The target is dTDP-4-dehydrorhamnose reductase from Bacillales: MMKKLLILGASGLVGKALVKECKDSFDVYGTYATRPIDLPQEKQFQLEISDVDQMKDMVKTIRPDAIISCLRGEFDQQLEFHRELAKEMQHTESTLYYFSTANVFDGDFTKHHTEEDSPIAESPYGKFKKECENLLRELLQERAVTIRIPQIWGKNSPRLDQIKSGIVGGSIDVYSNLECNHLTDELLAKQLTYIILHHLKGVFHLGAVDMMTQSQFVEELVGNLTNKDVTFHDCLLEDKPETFHFGLKSIRKDLPECLVKTNRALIRDLV

The starting design is an 81-residue minibinder: MLRFFEAKFEELVKEYRKIKKIRRVLKFMKKSSGGGSGASSKLYQALKKLLRKIKERYDELMEFLYENGVFHIDKVLEELE

This is the structural model for those sequences.
Amino acid sequence: MMKKLLILGASGLVGKALVKECKDSFDVYGTYATRPIDLPQEKQFQLEISDVDQMKDMVKTIRPDAIISCLRGEFDQQLEFHRELAKEMQHTESTLYYFSTANVFDGDFTKHHTEEDSPIAESPYGKFKKECENLLRELLQERAVTIRIPQIWGKNSPRLDQIKSGIVGGSIDVYSNLECNHLTDELLAKQLTYIILHHLKGVFHLGAVDMMTQSQFVEELVGNLTNKDVTFHDCLLEDKPETFHFGLKSIRKDLPECLVKTNRALIRDLV
Amino acid sequence: MLRFFEAKFEELVKEYRKIKKIRRVLKFMKKSSGGGSGASSKLYQALKKLLRKIKERYDELMEFLYENGVFHIDKVLEELE
């Protein structure tokens, strides 16, 4: 009997990749706010984050074994939605996979942080994600799995489209003092599918195993996309000389080697 | 700030200003009515619904900009006051 997977916010970049990857392993259900998703009509539902009652009805009716939250929207509404989702899930045995962010560490750029480091968020966005991580763990304990992700790239993503537009224009601004790692939508979907199938728990830092400056990543990506001469304008983040360390470093060894890639391997996958 | 984030930041500033304006109007409407029927009026509720939509877009822009290394947004917005 195939396990049921509910993907909240399945119409975005990550959500679409998850729907595509998970169909072969799960009985997939998905929600969208405005645009239908690539699932049978009976497996997809329009859902606004303000409609907590509909969300609870869906959880009771579908009875998913796993829920992935890819939701966007107003931060306070998201906090309330996730609080109510977790309360409903307390009546179930389901596991919640919550996407968090490298920004939970944006109060300390002196090093790349691991899963063992305590979050130090300074931005309103980082604080919001940190708060949601905490409330989900408080309500669901080990059934709340935190998936922290860096910048996500896809072949059909706005982020890649922006680079392609810069190529057409002949110049691209880059940060030489922002050091981080990246991940593709397809690899993320494969990694999370593995995590769910093997019932892995806790906090995951997903991203390339190595770090690059943003300028290194963009310049190498552009070099693989075109032979055209492109001018790169070097910028310093916040006009400061120091390096900002914004990568998600991992100390976990749970993923098989085929799902562990460098930034350069990810660049090849995007081209 | 990189050039291709400038448009998103300009949009953020516009949404920020809309939020402030609407909040001032809502505060005035509540004060003027003494908290009675004016606070529950159709216009008051319509403005609250509009504010929620603007705040949703504002938070989306915040998420995008912070994820892309624009870490000083609050300081810049404060200085625009």
């Amino acid at each position: 009997m195939m396990k049921k997977l509910l993907i909240l916010g399945a119409s975005g970049l990550v959500g679409k990749a998850l729907v595509k990857e998970c169909k072969d392993s799960f009985d997939v259900y998905g929600t969208y706010a405005t645009r239908p998703i690539d699932l049978p009509q009976e497996k997809q539902f329009q859902l606004e984050i303000s409609d907590v009652d509909q969300m609870k009805d869906m959880v009771k009716t579908i009875r998913p074994d796993a829920i992935i939250s890819c939701l966007r929207g107003e931060f306070d509404q998201q906090l309330e939605f996730h609080r109510e989702l977790a309360k409903e899930m307390q009546h179930t045995e389901s596991t919640l996979y919550y996407f968090s962010t490298a920004n939970v560490f944006d109060g300390d750029f002196t090093k790349h942080h691991t899963e063992e480091d305590s979050p130090i968020a300074e931005s309103p966005y980082g604080k919001f994600k940190k708060e949601c991580e905490n409330l989900l763990r408080e309500l669901l304990q080990e059934r709340a799995v935190t998936i922290r992700i860096p910048q996500i790239w896809g072949k059909n993503s706005p982020r890649l489209d922006q680079i392609k537009s810069g190529i057409v224009g002949g110049s691209i601004d880059v940060y030489s003092n922002l050091e981080c790692n990246h991940l593709t939508d397809e690899l993320l979907a494969k990694q999370l599918t593995y995590i769910i199938l093997h019932h892995l728990k806790g906090v995951f830092h997903l991203g390339a195993v190595d770090m690059m400056t943003q300028s290194q990543f963009v310049e190498e990506l552009v070099g693989n996309l075109t032979n055209k001469d492109v001018t790169f304008h070097d910028c310093l983040l916040e006009d400061k000389p120091e390096t900002f360390h914004f990568g998600l470093k991992s100390i976990r060894k749970d993923l098989p080697e085929c799902l562990v890639k460098t930034n350069r391997a990810l660049i090849r996958d995007l081209v | 700030m990189l050039r291709f984030f400038e448009a998103k930041f300009e949009e953020l500033v516009k949404e920020y200003r809309k939020i402030k304006k609407i909040r001032r109007v809502l505060k005035f409407m509540k004060k003027s009515s003494g908290g009675g029927s004016g606070a529950s009026s159709k216009l008051y509720q319509a403005l609250k619904k509009l504010l929620r939509k603007i705040k949703e877009r504002y938070d989306e822009l915040m998420e995008f900009l912070y994820e892309n290394g624009v870490f000083h947004i609050d300081k810049v917005l404060e200085e625009l006051e």

The binder's N-terminus and first helix lie against a target strand carrying Ser171 and Asp173 through Tyr175, with Gln162 nearby. Its second helix runs past the target's Arg72, Glu74 and Phe75, then Pro124 and Tyr125, and on to Gln151 and Arg159. The following binder loop reaches the target's Phe109, Leu237 and Phe246. Every structure here is a model, and every verdict on binding is a computed prediction, not a measurement. Each round edits the best design so far, called the reference, and is compared with it.

Round 1 makes E15Y/E67Q, and the predicted interaction is undisturbed. Binder position 15, in the first helix, has no steady contact with either side chain. In the second helix, Gln67 does what Glu67 does: it rests against and hydrogen-bonds to the target's Tyr125, while its backbone bonds to Gln151. The negative charge therefore seems dispensable. The starting design remains the reference.

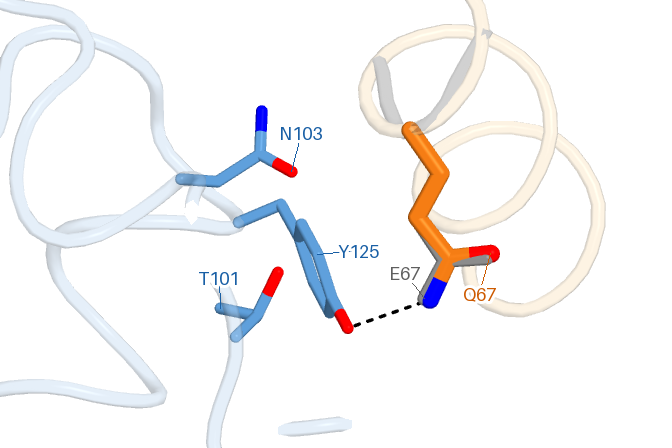
E67Q beside the target's Thr101, Asn103 and Tyr125, with the old side chain gray, the new one orange and target residues blue. Throughout, dashed lines are the polar contacts of just the one model drawn; the text counts only contacts that most of the models share.

Round 2 tries F4I/K55F, and the variant's predicted affinity is far lower than the reference's. In the reference, binder Phe4 leans on the target's Gln162, and binder Lys55 forms a salt bridge with the target's Glu74. Phenylalanine cannot replace that charge pairing, but the variant has no reliable modeled pose, and the blame cannot be divided between the edits.

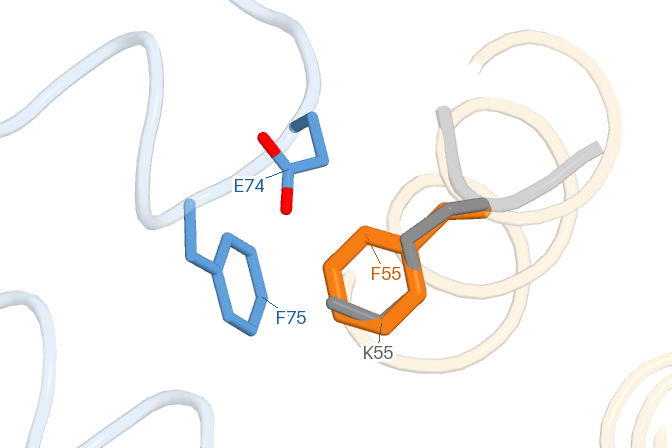
K55F with the target's Glu74 and Phe75.

In round 3, the calculations indicate that K55R disfavors complex formation. Arg55 still touches the target's Glu74 but forms no salt bridge, and binder Asp59 loses its hydrogen bond to the target's Phe75 backbone. New contacts elsewhere, including a salt bridge from binder Arg52 to the target's Glu48, evidently do not compensate. Keeping the charge does not guarantee keeping the geometry.

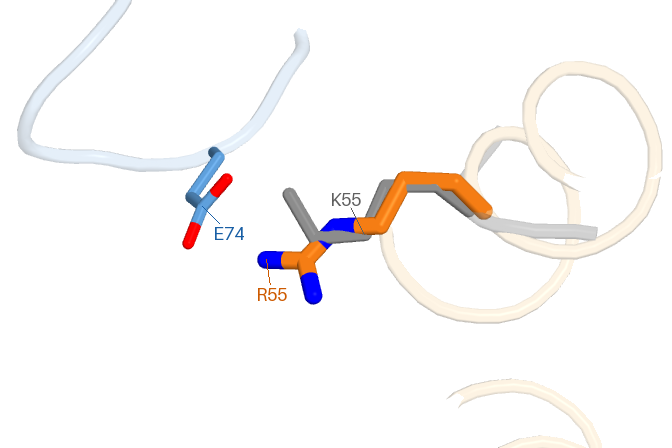
K55R near the target's Glu74, with the old binder laid onto the new pose.

Round 4 introduces F4Q, which reinforces the predicted interaction. Gln4 keeps the contact with the target's Gln162, adds a hydrogen bond to it through its own backbone, and uses its side chain to bond to the target's Asp173 backbone. An amide probably suits this polar spot better than a phenyl ring, which can only lie against it. The F4Q design becomes the reference.

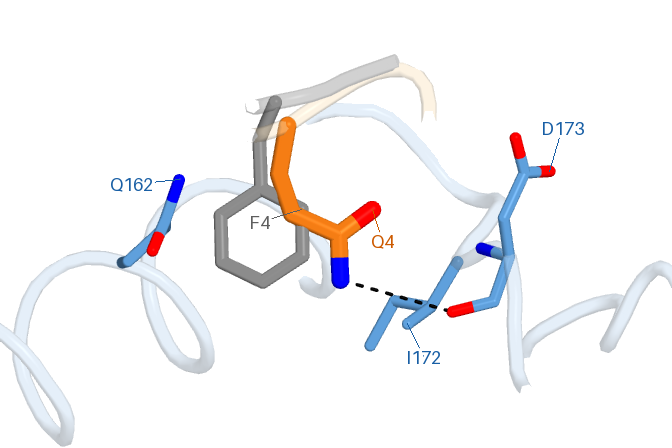
F4Q with the target's Gln162, Ile172 and Asp173.

Round 5 makes R3Y, and the variant's modeled affinity is lower. Binder Arg3 forms a salt bridge with the target's Asp173 and a hydrogen bond with Ser171. Tyr3 retains only the backbone bond to Asp173, and neighboring binder Leu2 loses its backbone bond to the target's Tyr175. A long, positive side chain appears to help fasten this segment to the strand.

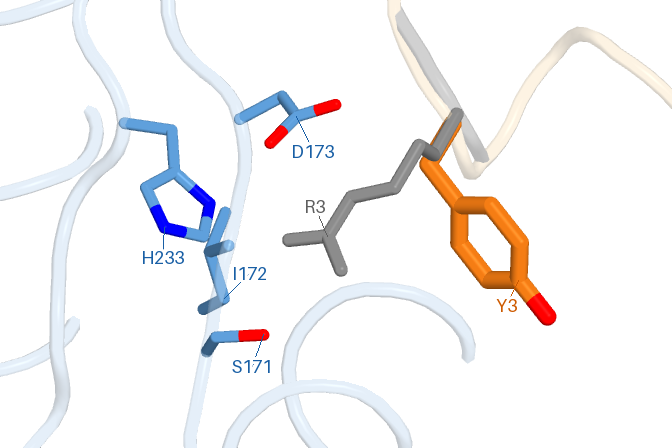
R3Y with the target's Ser171, Ile172, Asp173 and His233.

In round 6, K53E/D59E is calculated to disfavor complex formation strongly. Binder position 53 makes no steady contact before or after. Glu59 still lies against the target's Glu74 and Phe75, but lacks the hydrogen bond from Asp59 to the Phe75 backbone. Neither easing the close approach of like charges at Glu74 nor a new salt bridge from binder Glu67 to the target's Arg159 rescues the pair.

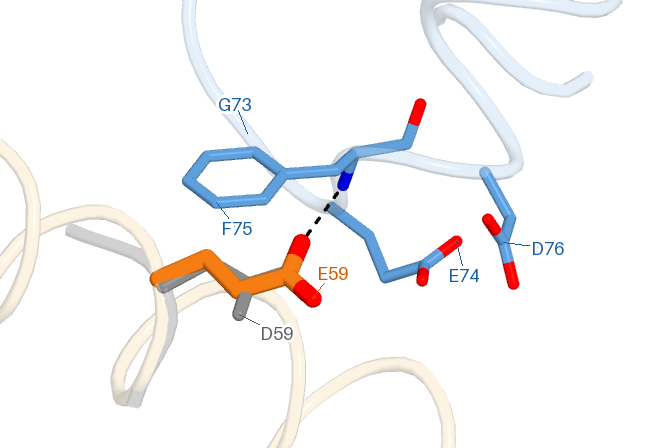
D59E with the target's Gly73, Glu74, Phe75 and Asp76.

Round 7 combines K53E/K55R, and the predicted interaction is severely undermined. This time Arg55 keeps the salt bridge to the target's Glu74, yet binder Asp59 again loses its hold on the target's Phe75. Glu53 stays clear of the target. Its charge reversal might matter indirectly, but it is not tested alone.

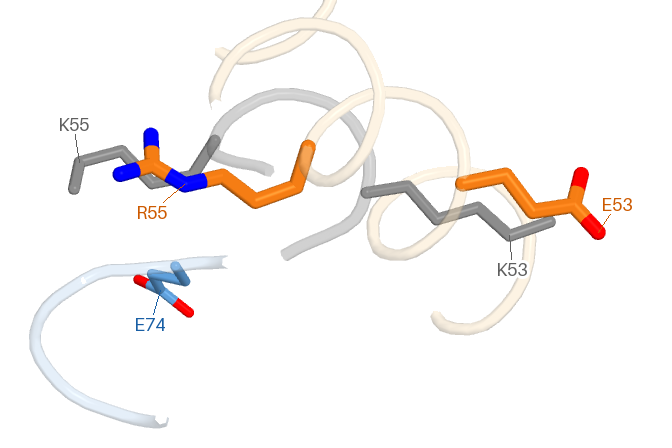
K53E/K55R with the target's Glu74.

With E56D/E63N in round 8, predicted affinity falls far below the reference's. Both edits shorten side chains on the second helix. Glu56 contacts the target's Gly73, whereas Asp56 only grazes Ala33 and Thr34. Asn63 keeps the contact that Glu63 makes with the target's Tyr125 and also meets Arg72, though without a charge to pair with it. Binder Asp59 again loses its bond to the Phe75 backbone, suggesting that the helix has shifted.

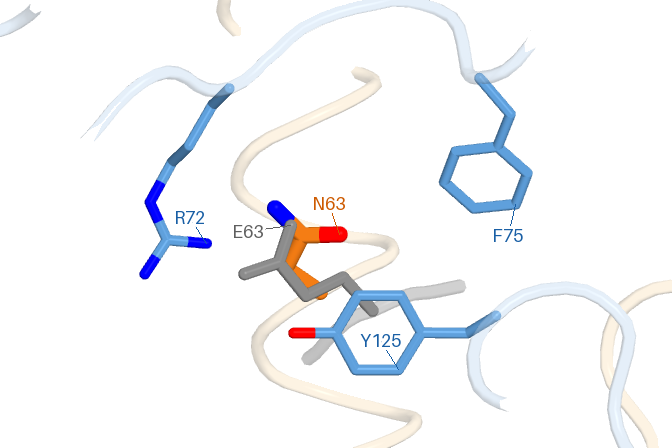
E63N with the target's Arg72, Phe75 and Tyr125.

Round 9 makes E67D/D74E, which the calculations find unfavorable to complex formation. The shorter Asp67 gains a salt bridge to the target's Arg159 but gives up Tyr125, and binder Tyr66 loses its backbone bond to the target's Asn103. Binder position 74, in the third helix, touches the target's Pro124 either way. Lost reach at position 67 is a plausible cause, though the edits are not separated.

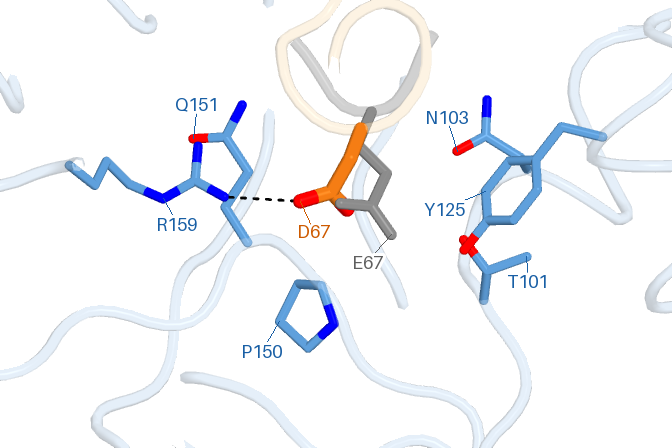
E67D with the target's Asn103, Tyr125, Gln151 and Arg159.

In round 10, G69P greatly weakens the modeled interaction. Gly69, in the loop after the second helix, only brushes the target's Tyr175 and Leu237. Pro69 settles against Leu178 and Phe246, but binder Leu2 and Arg3 lose hydrogen bonds to the target strand. Proline cannot adopt many of glycine's backbone angles, so it may reshape the turn and displace the N-terminal segment.

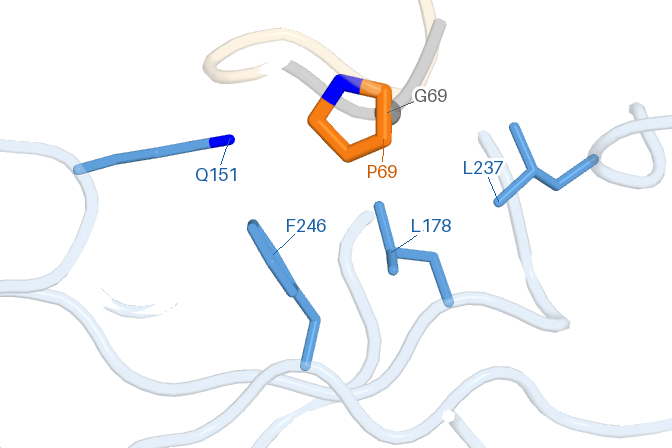
G69P with the target's Gln151, Leu178, Leu237 and Phe246.

Round 11 tries N68K, and the expected affinity is much lower. Binder Asn68, at the end of the second helix, hydrogen-bonds to the target's Arg159. Lysine would bring a longer, positive side chain toward that arginine. Repulsion is a reasonable guess, but the variant cannot be placed on the target with any certainty.

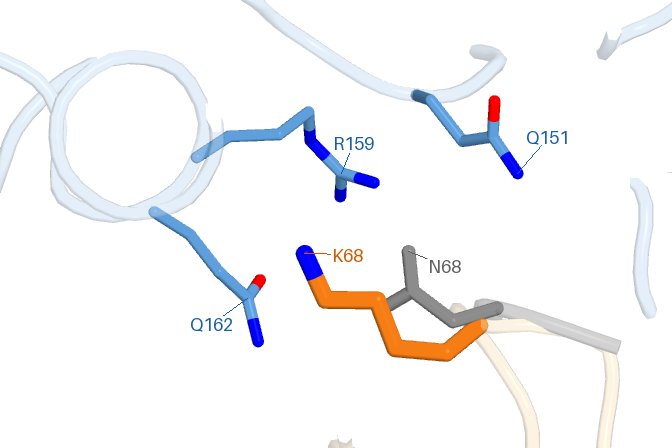
N68K with the target's Gln151, Arg159 and Gln162.

Round 12 tests D59E alone, and it is calculated to disfavor the complex strongly. Glu59 retains the contacts of Asp59 with the target's Glu74 and Phe75, including the bond to the Phe75 backbone, so the contacts do not explain the loss. The extra methylene may simply fit poorly. This edit could by itself account for the outcome of round 6.

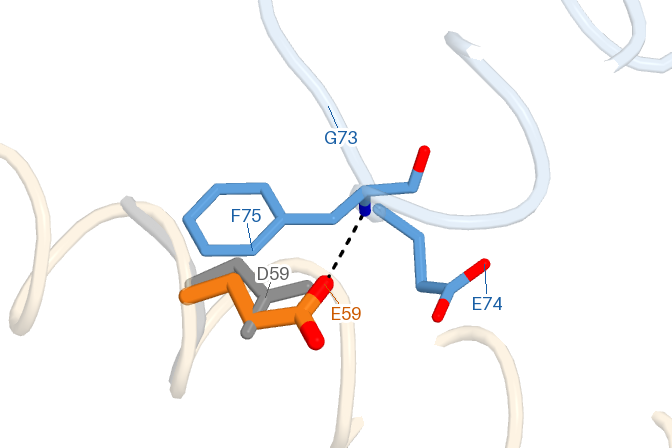
D59E with the target's Gly73, Glu74 and Phe75.

In round 13, E67M leaves the predicted interaction about the same. Met67 gives up the hydrogen bond to the target's Tyr125 but still lies against that residue and keeps the backbone bond to Gln151. Taken with round 1, this suggests that length and flexibility matter more here than polarity. The F4Q design remains the reference.

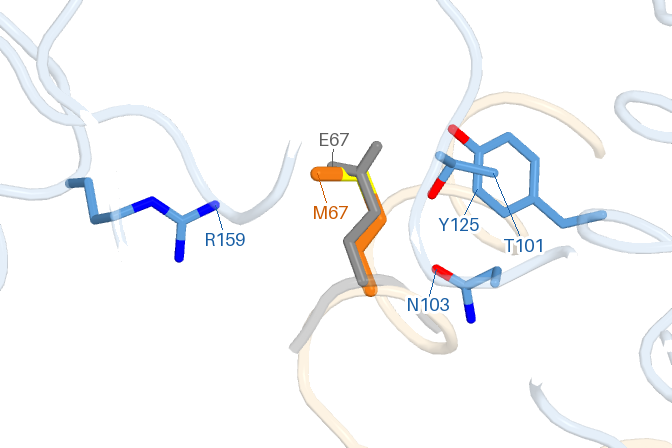
E67M with the target's Thr101, Asn103, Tyr125 and Arg159.

Round 14 makes E67Y, and the variant's computed affinity is far lower. Tyr67 abandons the target's Tyr125 for Pro150 and Gln151, bonding to the backbones of Pro150 and Ile152. Meanwhile, binder Gln4 loses its bond to the target's Asp173 backbone. The rigid ring seems to find room only by disturbing the wider fit.

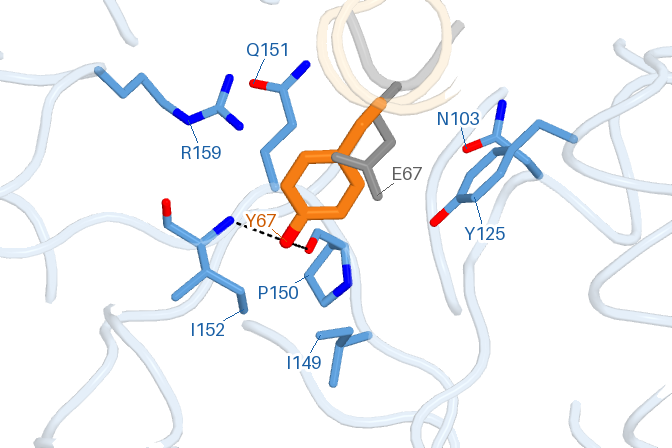
E67Y with the target's Tyr125, Pro150, Gln151 and Ile152.

In round 15, the calculations indicate that L2Y disfavors complex formation. Binder Leu2 nestles among the target's Asp173, Val174, Tyr175 and Cys235, while Tyr2 contacts only Tyr175. Binder Arg3 also loses its backbone bond to Asp173. A compact aliphatic side chain probably fits this surface better than a large aromatic one.

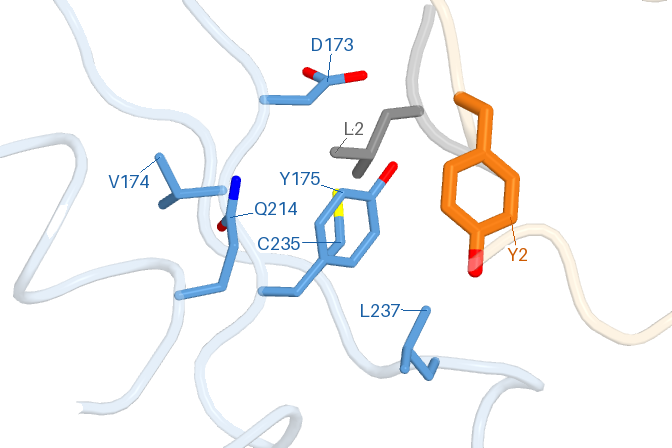
L2Y with the target's Asp173, Val174, Tyr175 and Cys235.

Round 16 introduces E15H/Y66N, and the predicted interaction is reinforced. Binder position 15 again has no steady contact. Asn66 loses the contact that Tyr66 makes with the target's Pro124, keeps those with Asn103, Ser123 and Tyr125, and adds a hydrogen bond to the Tyr125 backbone. Binder Glu67 trades its Tyr125 hydrogen bond for a salt bridge to the target's Arg159. Binder Phe71 and His72 pick up the target's Asp106 and Glu122, respectively, while Phe71 leaves Leu237 and binder Arg3 releases Ser171. Y66N is the likelier contributor, although it is not isolated. Both edits are kept.

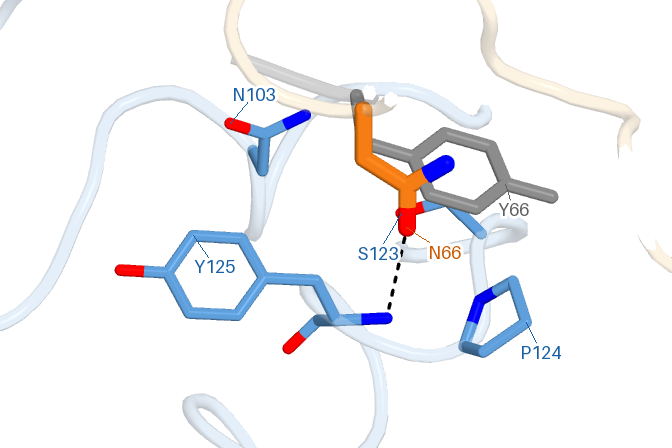
Y66N with the target's Asn103, Ser123, Pro124 and Tyr125.

The best design overall carries F4Q/E15H/Y66N and is predicted to bind better than the start, with a confidently modeled interface: MLRQFEAKFEELVKHYRKIKKIRRVLKFMKKSSGGGSGASSKLYQALKKLLRKIKERYDELMEFLNENGVFHIDKVLEELE

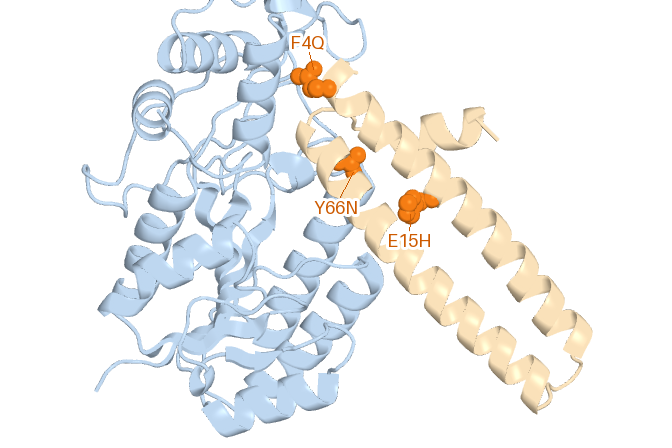
The whole final complex, with the target pale blue, the binder pale orange and side chains that differ from the start as orange spheres.

Along the target's Asp173 to Tyr175 strand, the predictions favor a compact hydrophobic Leu2 on the binder, a positive Arg3 to pair with Asp173, and a Gln4 amide to reach the backbone. On the binder's second helix, they favor Lys55 against the target's Glu74 and the short Asp59 at the Phe75 backbone, with Glu56 and Glu63 left in place. Around the target's Tyr125 and Arg159, they favor Asn68, probably Asn66, and a long, flexible residue at binder position 67, where glutamate, glutamine or methionine serves. Gly69 is best retained. They count against tyrosine at binder positions 2, 3 and 67, lysine at 68, proline at 69, and even the seemingly conservative K55R and D59E.